The target is the bacterial competence protein TfoX, possibly just one domain of it.

Target sequence: MKNLGPKSREWLASVGVHSWDDVARLGVVETYKMVKEAYPEKVTLNMLYGLQAGLLEIPWNELPQDIKDELKRQVEEM

Starting nanobody, numbered sequentially along the chain: QVKLQESGGGLVQPGGSLRLSCASSVPLARLISEGWYRQAPGKQRELVAGILLGVTLTYADSVKGRFTISRDDAKNTVFLQMNSLTTEDTAVYYCNATRVGRSKEYDYWGQGTQVTVSS

In silico complex, binder last:
């Protein structure tokens, strides 16, 4: 999974997420919640933003703030 | 580049139903938003329904309760189910998608599909 660090890939693999196709199928917010539940003290909002940036095929630091704000809203409502 | 291709338009009687499809050349997960706009003769193009980041749905007030937007990620396709159609729904319907890249948003449009509601 391009654009993710080795720890993030390890945590995602532990919950059955091995590819960007898996993330697309589950959805970014659902994937984040799965890995956050498994690793609550390790997983931060940076994982949420990294998953979305990876699907959009942009660098992590280029994810627009309004997209970050919408992702946080979706996490709270789901 | 994202290519969008609409289908499912046509002639239908008032009270009838149609389902529009929009096939995307890229996975829908690579899009910020996708949705449907329409333009009736002599009117400006207006938003009908949209999906933001795969979750948040928006509908024009005039179609709430009658139209449903959805998507099938496996088929890279966005749908618009249109029920209880009236003559006021007659328009060309356009599929739209938005993508972001390098601090810039890019809009993509399909060619449009005609929906005509007439007795």
């Amino acid at each position: 999974m391009k654009n993710l660090g080795p720890k993030s890939r390890e945590w995602l693999a532990s919950v059955g997420v091995h590819s960007w196709d898996d993330v697309a199928r589950l959805g970014v917010v659902e994937t984040y919640k799965m890995v956050k539940e498994a690793y609550p003290e390790k997983v931060t909002l940076n994982m949420l933003y990294g998953l979305q940036a990876g699907l959009l095929e942009i660098p992590w630091n280029e994810l627009p703030q309004d997209i970050k704000d919408e992702l946080k809203r979706q996490v709270e409502e789901m | 580049q994202v290519k969008l291709q609409e289908s499912g338009g046509g002639l239908v009687q008032p009270g009838g139903s149609l389902r529009l499809s929009c096939a995307s050349s890229v996975p829908l997960a690579r899009l910020i938003s996708e949705g449907w706009y329409r333009q009736a003769p002599g009117k400006q193009r207006e938003l009908v329904a949209g999906i933001l980041l795969g979750v948040t749905l928006t509908y024009a007030d005039s179609v709430k309760g009658r139209f449903t937007i959805s998507r099938d990620d496996a088929k890279n396709t966005v749908f618009l189910q249109m029920n209880s159609l009236t003559t006021e729904d007659t328009a060309v319907y356009y599929c739209n998608a938005t993508r972001v890249g390098r601090s810039k948003e890019y809009d993509y449009w399909g060619q449009g599909t005609q929906v005509t509601v007439s007795s």

All the structures and binding outcomes here are computed, and none has been measured.

Start with T56L in the binder's CDR2, where the threonine hydrogen-bonds to the target's E70 and Q74. The edit makes predicted binding far weaker than for the starting design, which stays the reference. The model cannot place the binder reliably, plausibly because leucine has no hydroxyl to maintain those bonds.

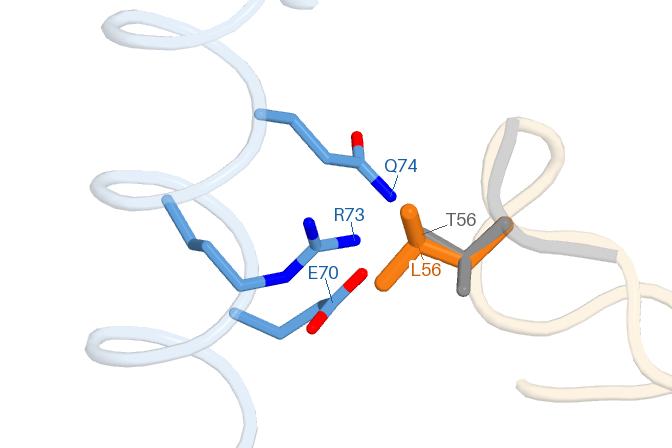
T56L, laid onto the earlier pose near target E70, R73 and Q74, with the old side chain gray, the new one orange and target residues blue. Throughout, dashed lines are the polar contacts of just the one model drawn; the discussion ignores those that don't recur across predictions.

Next come L53I and R99S together. In CDR2, L53 rests against the target's I67, E70 and L71, while R99 in CDR3 forms a salt bridge with target E57. With both in place, the binder is predicted to roughly match the reference, so neither is kept. I53 retains the leucine's contacts and adds target Q74, while S99 only grazes target L56. The lost salt bridge may be dispensable, or offset by gains such as a new one between binder R30 and target D21.

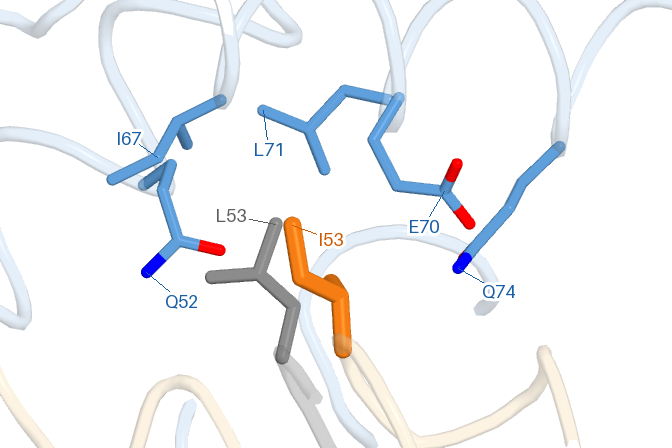
L53I with target Q52, I67, E70, L71 and Q74.

V100F changes a CDR3 valine that touches the target's L56 and P64. It is predicted to benefit binding, and this design becomes the reference. The phenylalanine lies against target I58 and P64, and its larger ring probably covers this nonpolar patch more fully.

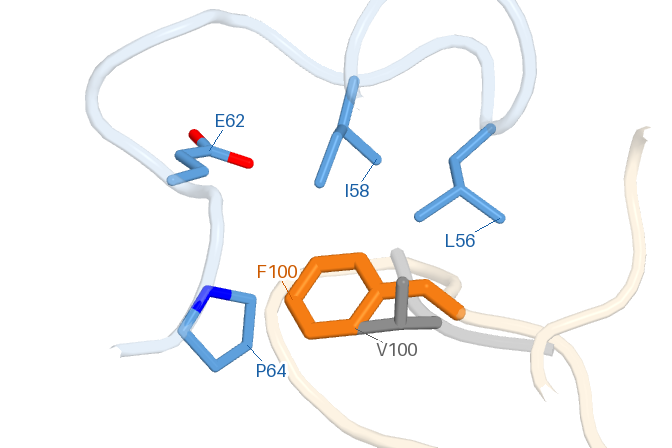
V100F with target L56, I58, E62 and P64.

I32F puts the same ring in CDR1, where the isoleucine contacts target I67. Were the binder to take it on, the expected result would be a large loss of binding, so I32 stays. No dependable complex emerges. My guess is that this spot is too confined for an aromatic ring.

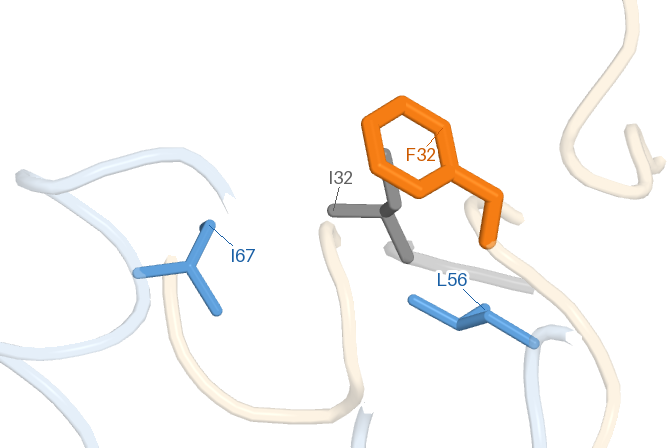
I32F with target L56 and I67.

F100M replaces the ring lying on target I58 and P64. It makes predicted binding little different, and the reference keeps F100. Methionine reaches the same residues, which suggests that the patch needs nonpolar reach more than aromaticity.

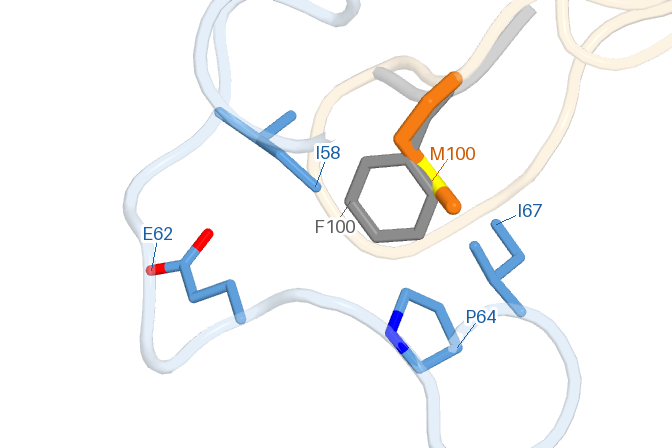
F100M with target I58, E62, P64 and I67.

T56I again replaces the threonine bonded to target E70 and Q74. With it in place, the modelled binder falls far short of the reference and has no trustworthy pose. Isoleucine is beta-branched like threonine, so branching alone is apparently not enough, which points again to the hydroxyl.

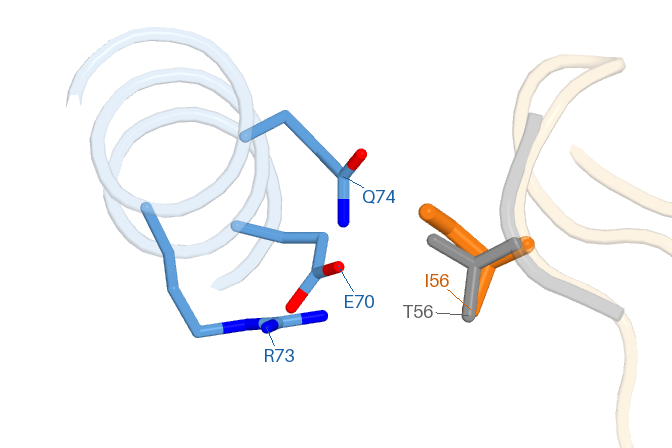
T56I with target E70, R73 and Q74.

The next design combines A29T and L53F. A29 in CDR1 touches the target's A24 and L55, and L53 sits against I67, E70 and L71. The pair is predicted to be highly detrimental and is dropped. The binder's placement becomes uncertain. A ring could crowd position 53, or a hydroxyl could be unwelcome at 29, but this design cannot separate the two.

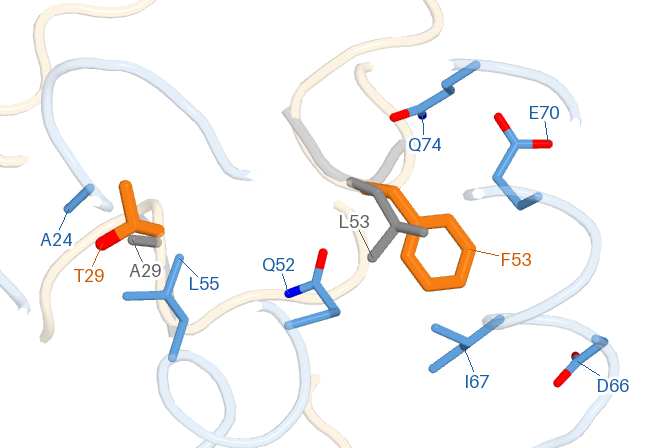
L53F and A29T, laid onto the earlier pose, with target A24, Q52, L55, D66, I67, E70 and Q74.

V55T alters a CDR2 valine that contacts target Q74 and M78. Were the binder to adopt it, the predicted result would be weaker binding, so the valine stays. Threonine still touches Q74 but loses M78. The two side chains are nearly the same shape, so the likely cost is trading a methyl for a hydroxyl near a greasy methionine.

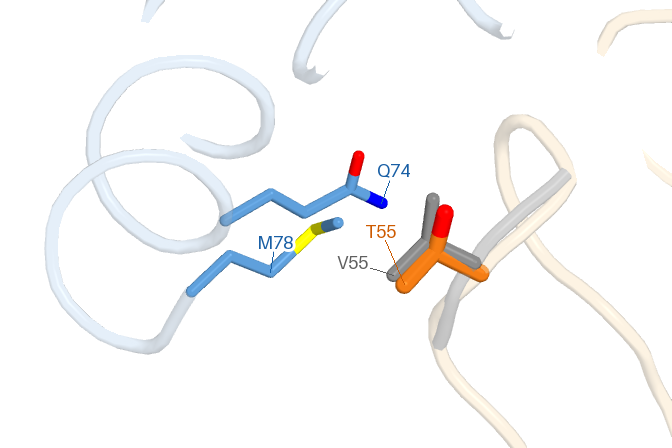
V55T with target Q74 and M78.

Now take I32V with G101R. I32 touches target I67, while G101 in CDR3 has no consistent partner on the target. Together the edits make predicted binding stronger, and both enter the reference. V32 contacts target L56 as well as I67, binder F100 gains those same residues, and binder L53 picks up target Q52. R101 finds no lasting contact. The smaller valine may let the nonpolar surfaces settle together, but arginine could also help by changing the loop's shape or charge, so neither edit can claim the credit.

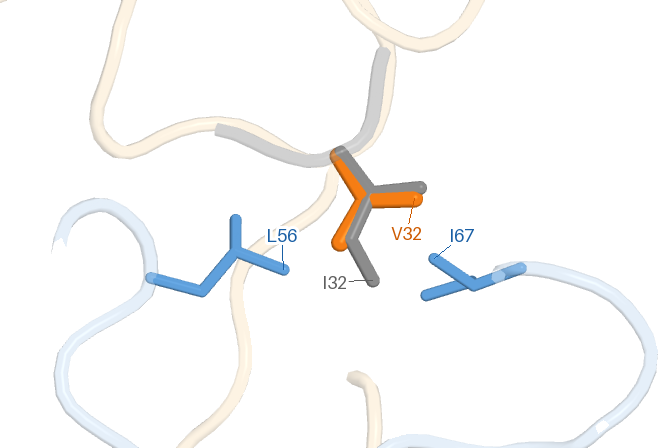
I32V with target L56 and I67.

L52A and L53A trim neighboring CDR2 leucines. L52 lies against target E70 and makes a backbone hydrogen bond to Q74, while L53 touches Q52, I67, E70 and L71. With both edits in place, the binder is predicted to underperform the reference badly, and the leucines stay. The pose shifts, the alanines reach only target I67, and binder R30 trades its salt bridge with target E57 for one with D21. The leucines' combined bulk probably seats the loop against this helix.

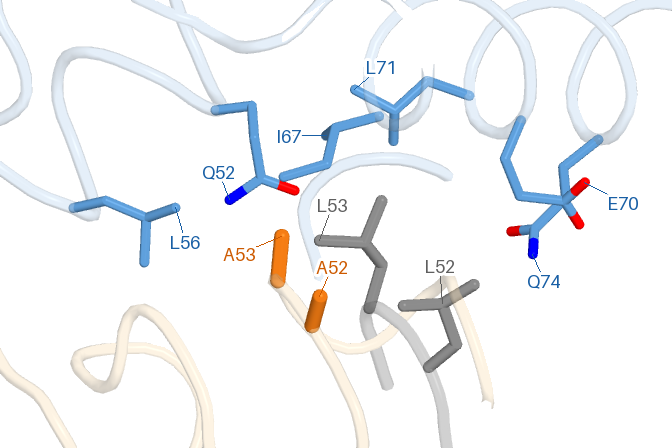
L53A and L52A with target Q52, L56, I67, E70, L71 and Q74.

V32G removes the side chain lying against target L56 and I67. This is predicted to be very harmful to binding, so V32 remains. Glycine only brushes L56, likely leaving a gap and loosening the loop. Since phenylalanine also fares badly here, the position seems to need a medium-sized hydrophobic residue.

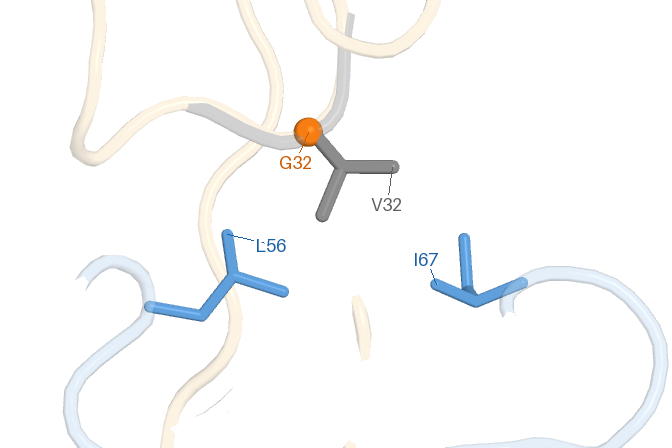
V32G with target L56 and I67.

E105Y changes a CDR3 glutamate that has no stable target contact in the reference, though in the starting design it sat near the like-charged D66. Were the binder to take it on, the expected result would be improved binding, and this becomes the new reference. Tyrosine both rests against target D66 and hydrogen-bonds to it. That apparently outweighs the loss of binder F100's contacts with target L56 and I67, and of a hydrogen bond from binder S103 to target E62.

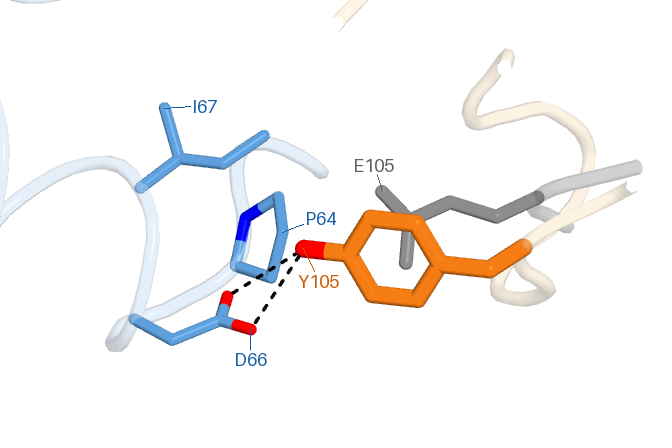
E105Y with target P64, D66 and I67.

Y105S swaps that tyrosine, with its hold on target D66, for a much shorter residue. The edit makes predicted binding weaker and is not kept. Serine has a hydroxyl but makes no persistent target contact. It is also uncharged, so tyrosine's advantage probably goes beyond removing a negative charge and depends on reaching D66.

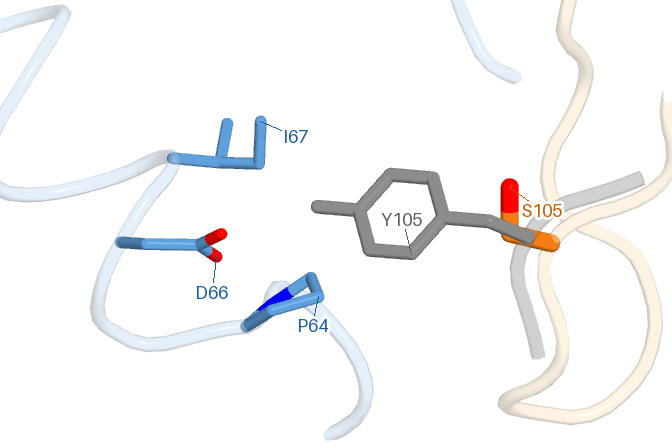
Y105S with target P64, D66 and I67.

T56L now returns on the current reference, where T56 still hydrogen-bonds to target E70 and Q74. With it in place, the binder again appears far weaker in the predictions, and T56 stays. This time there is a pose to inspect: leucine only skims target E70, R73 and Q74, and binder L52 loses its backbone bond to Q74. The threonine may therefore help position its neighbors too.

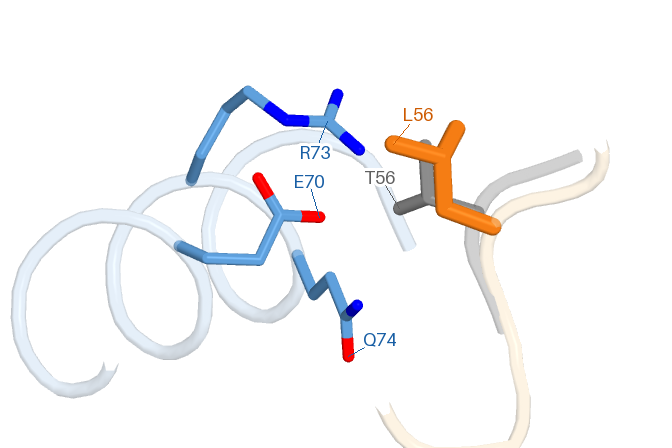
T56L with target E70, R73 and Q74.

A29F enlarges the CDR1 alanine, which now touches just target L55. It is predicted to be about neutral, so the reference is unchanged. The ring contacts target A24 and L55, and binder R30 gains a hydrogen bond to the L55 backbone. There is evidently room here, but the contacts do not explain why filling it brings no gain.

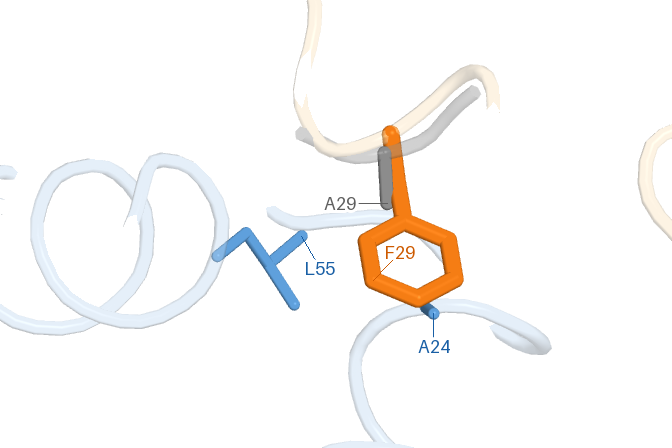
A29F with target A24 and L55.

T56P puts proline in place of the threonine bonded to target E70 and Q74. Were the binder to adopt it, the modelled result would be a loss of binding, so it is set aside. Proline makes no sustained target contact, and binder Y105 stops resting against target D66. The missing hydroxyl fits all the substitutions here, though the contacts do not show why proline costs less than leucine or isoleucine.

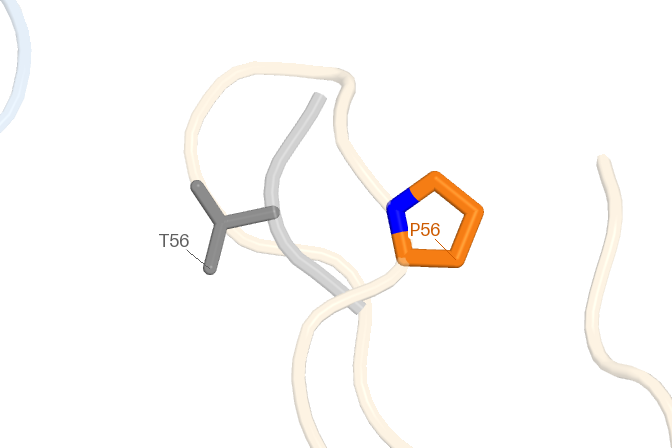
T56P, with the old binder laid onto the new pose and no target residue close enough to draw.

L52E replaces the leucine that lies against target E70 and bonds through its backbone to Q74. It makes predicted binding weaker, and L52 is retained. Glutamate preserves both interactions but brings a negative charge next to E70, so repulsion is the likely cause. Binder Y105 also loses its packing against target D66.

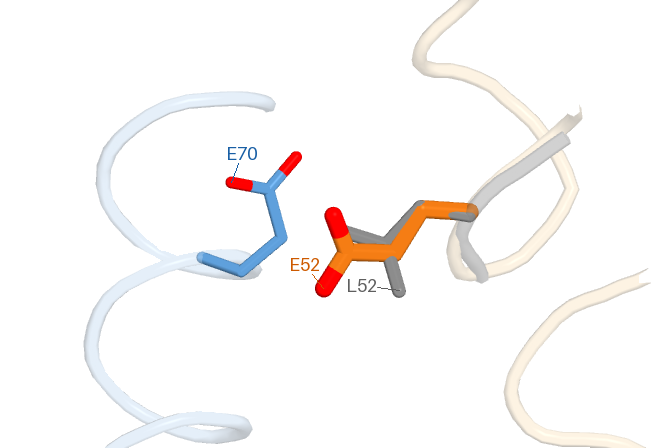
L52E with target E70.

A29V modestly enlarges the alanine beside target L55. With it in place, the binder is predicted to match the reference, which keeps A29. Valine touches target A24 and L55, as phenylalanine does, again suggesting that extra nonpolar contact here adds little.

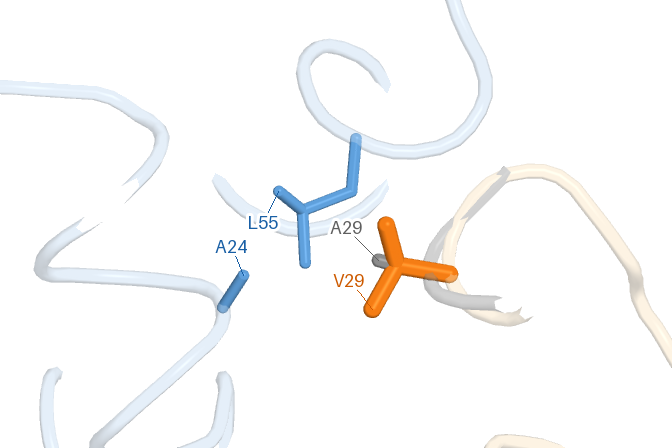
A29V with target A24 and L55.

The best design overall carries I32V, V100F, G101R and E105Y. It is predicted to bind far better than the starting nanobody, with a confidently modelled interface.

Final sequence: QVKLQESGGGLVQPGGSLRLSCASSVPLARLVSEGWYRQAPGKQRELVAGILLGVTLTYADSVKGRFTISRDDAKNTVFLQMNSLTTEDTAVYYCNATRFRRSKYYDYWGQGTQVTVSS

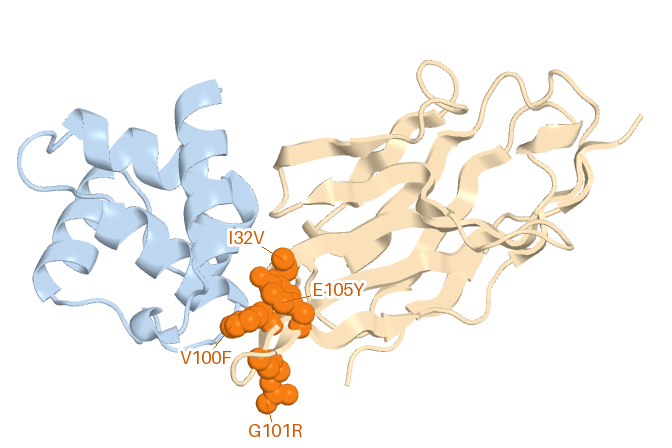
The whole final complex, with the target pale blue, the binder pale orange and side chains that differ from the start as orange spheres.

The predictions favor a binder that covers TfoX's nonpolar surface with well-sized side chains and meets the nearby polar residues with hydrogen bonds. Against target L56 and I67, binder position 32 does well with valine and tolerates isoleucine. Over target I58 and P64, position 100 prefers phenylalanine or methionine to valine. Along the helix bearing target I67, E70, L71 and Q74, the favored CDR2 has leucine at 52, leucine or possibly isoleucine at 53, and valine at 55.

For the polar contacts, the models favor threonine at binder position 56, bonded to target E70 and Q74, and tyrosine at 105, reaching target D66. Binder R30 and R99 form salt bridges with target E57, although R99 may be replaceable. Position 29 accepts alanine, valine or phenylalanine about equally.

The predictions argue against replacing the binder's T56 with a nonpolar residue, using glycine or phenylalanine at 32, trimming both CDR2 leucines, putting threonine at 55, shortening Y105 to serine, or placing an acidic side chain beside the target's E70.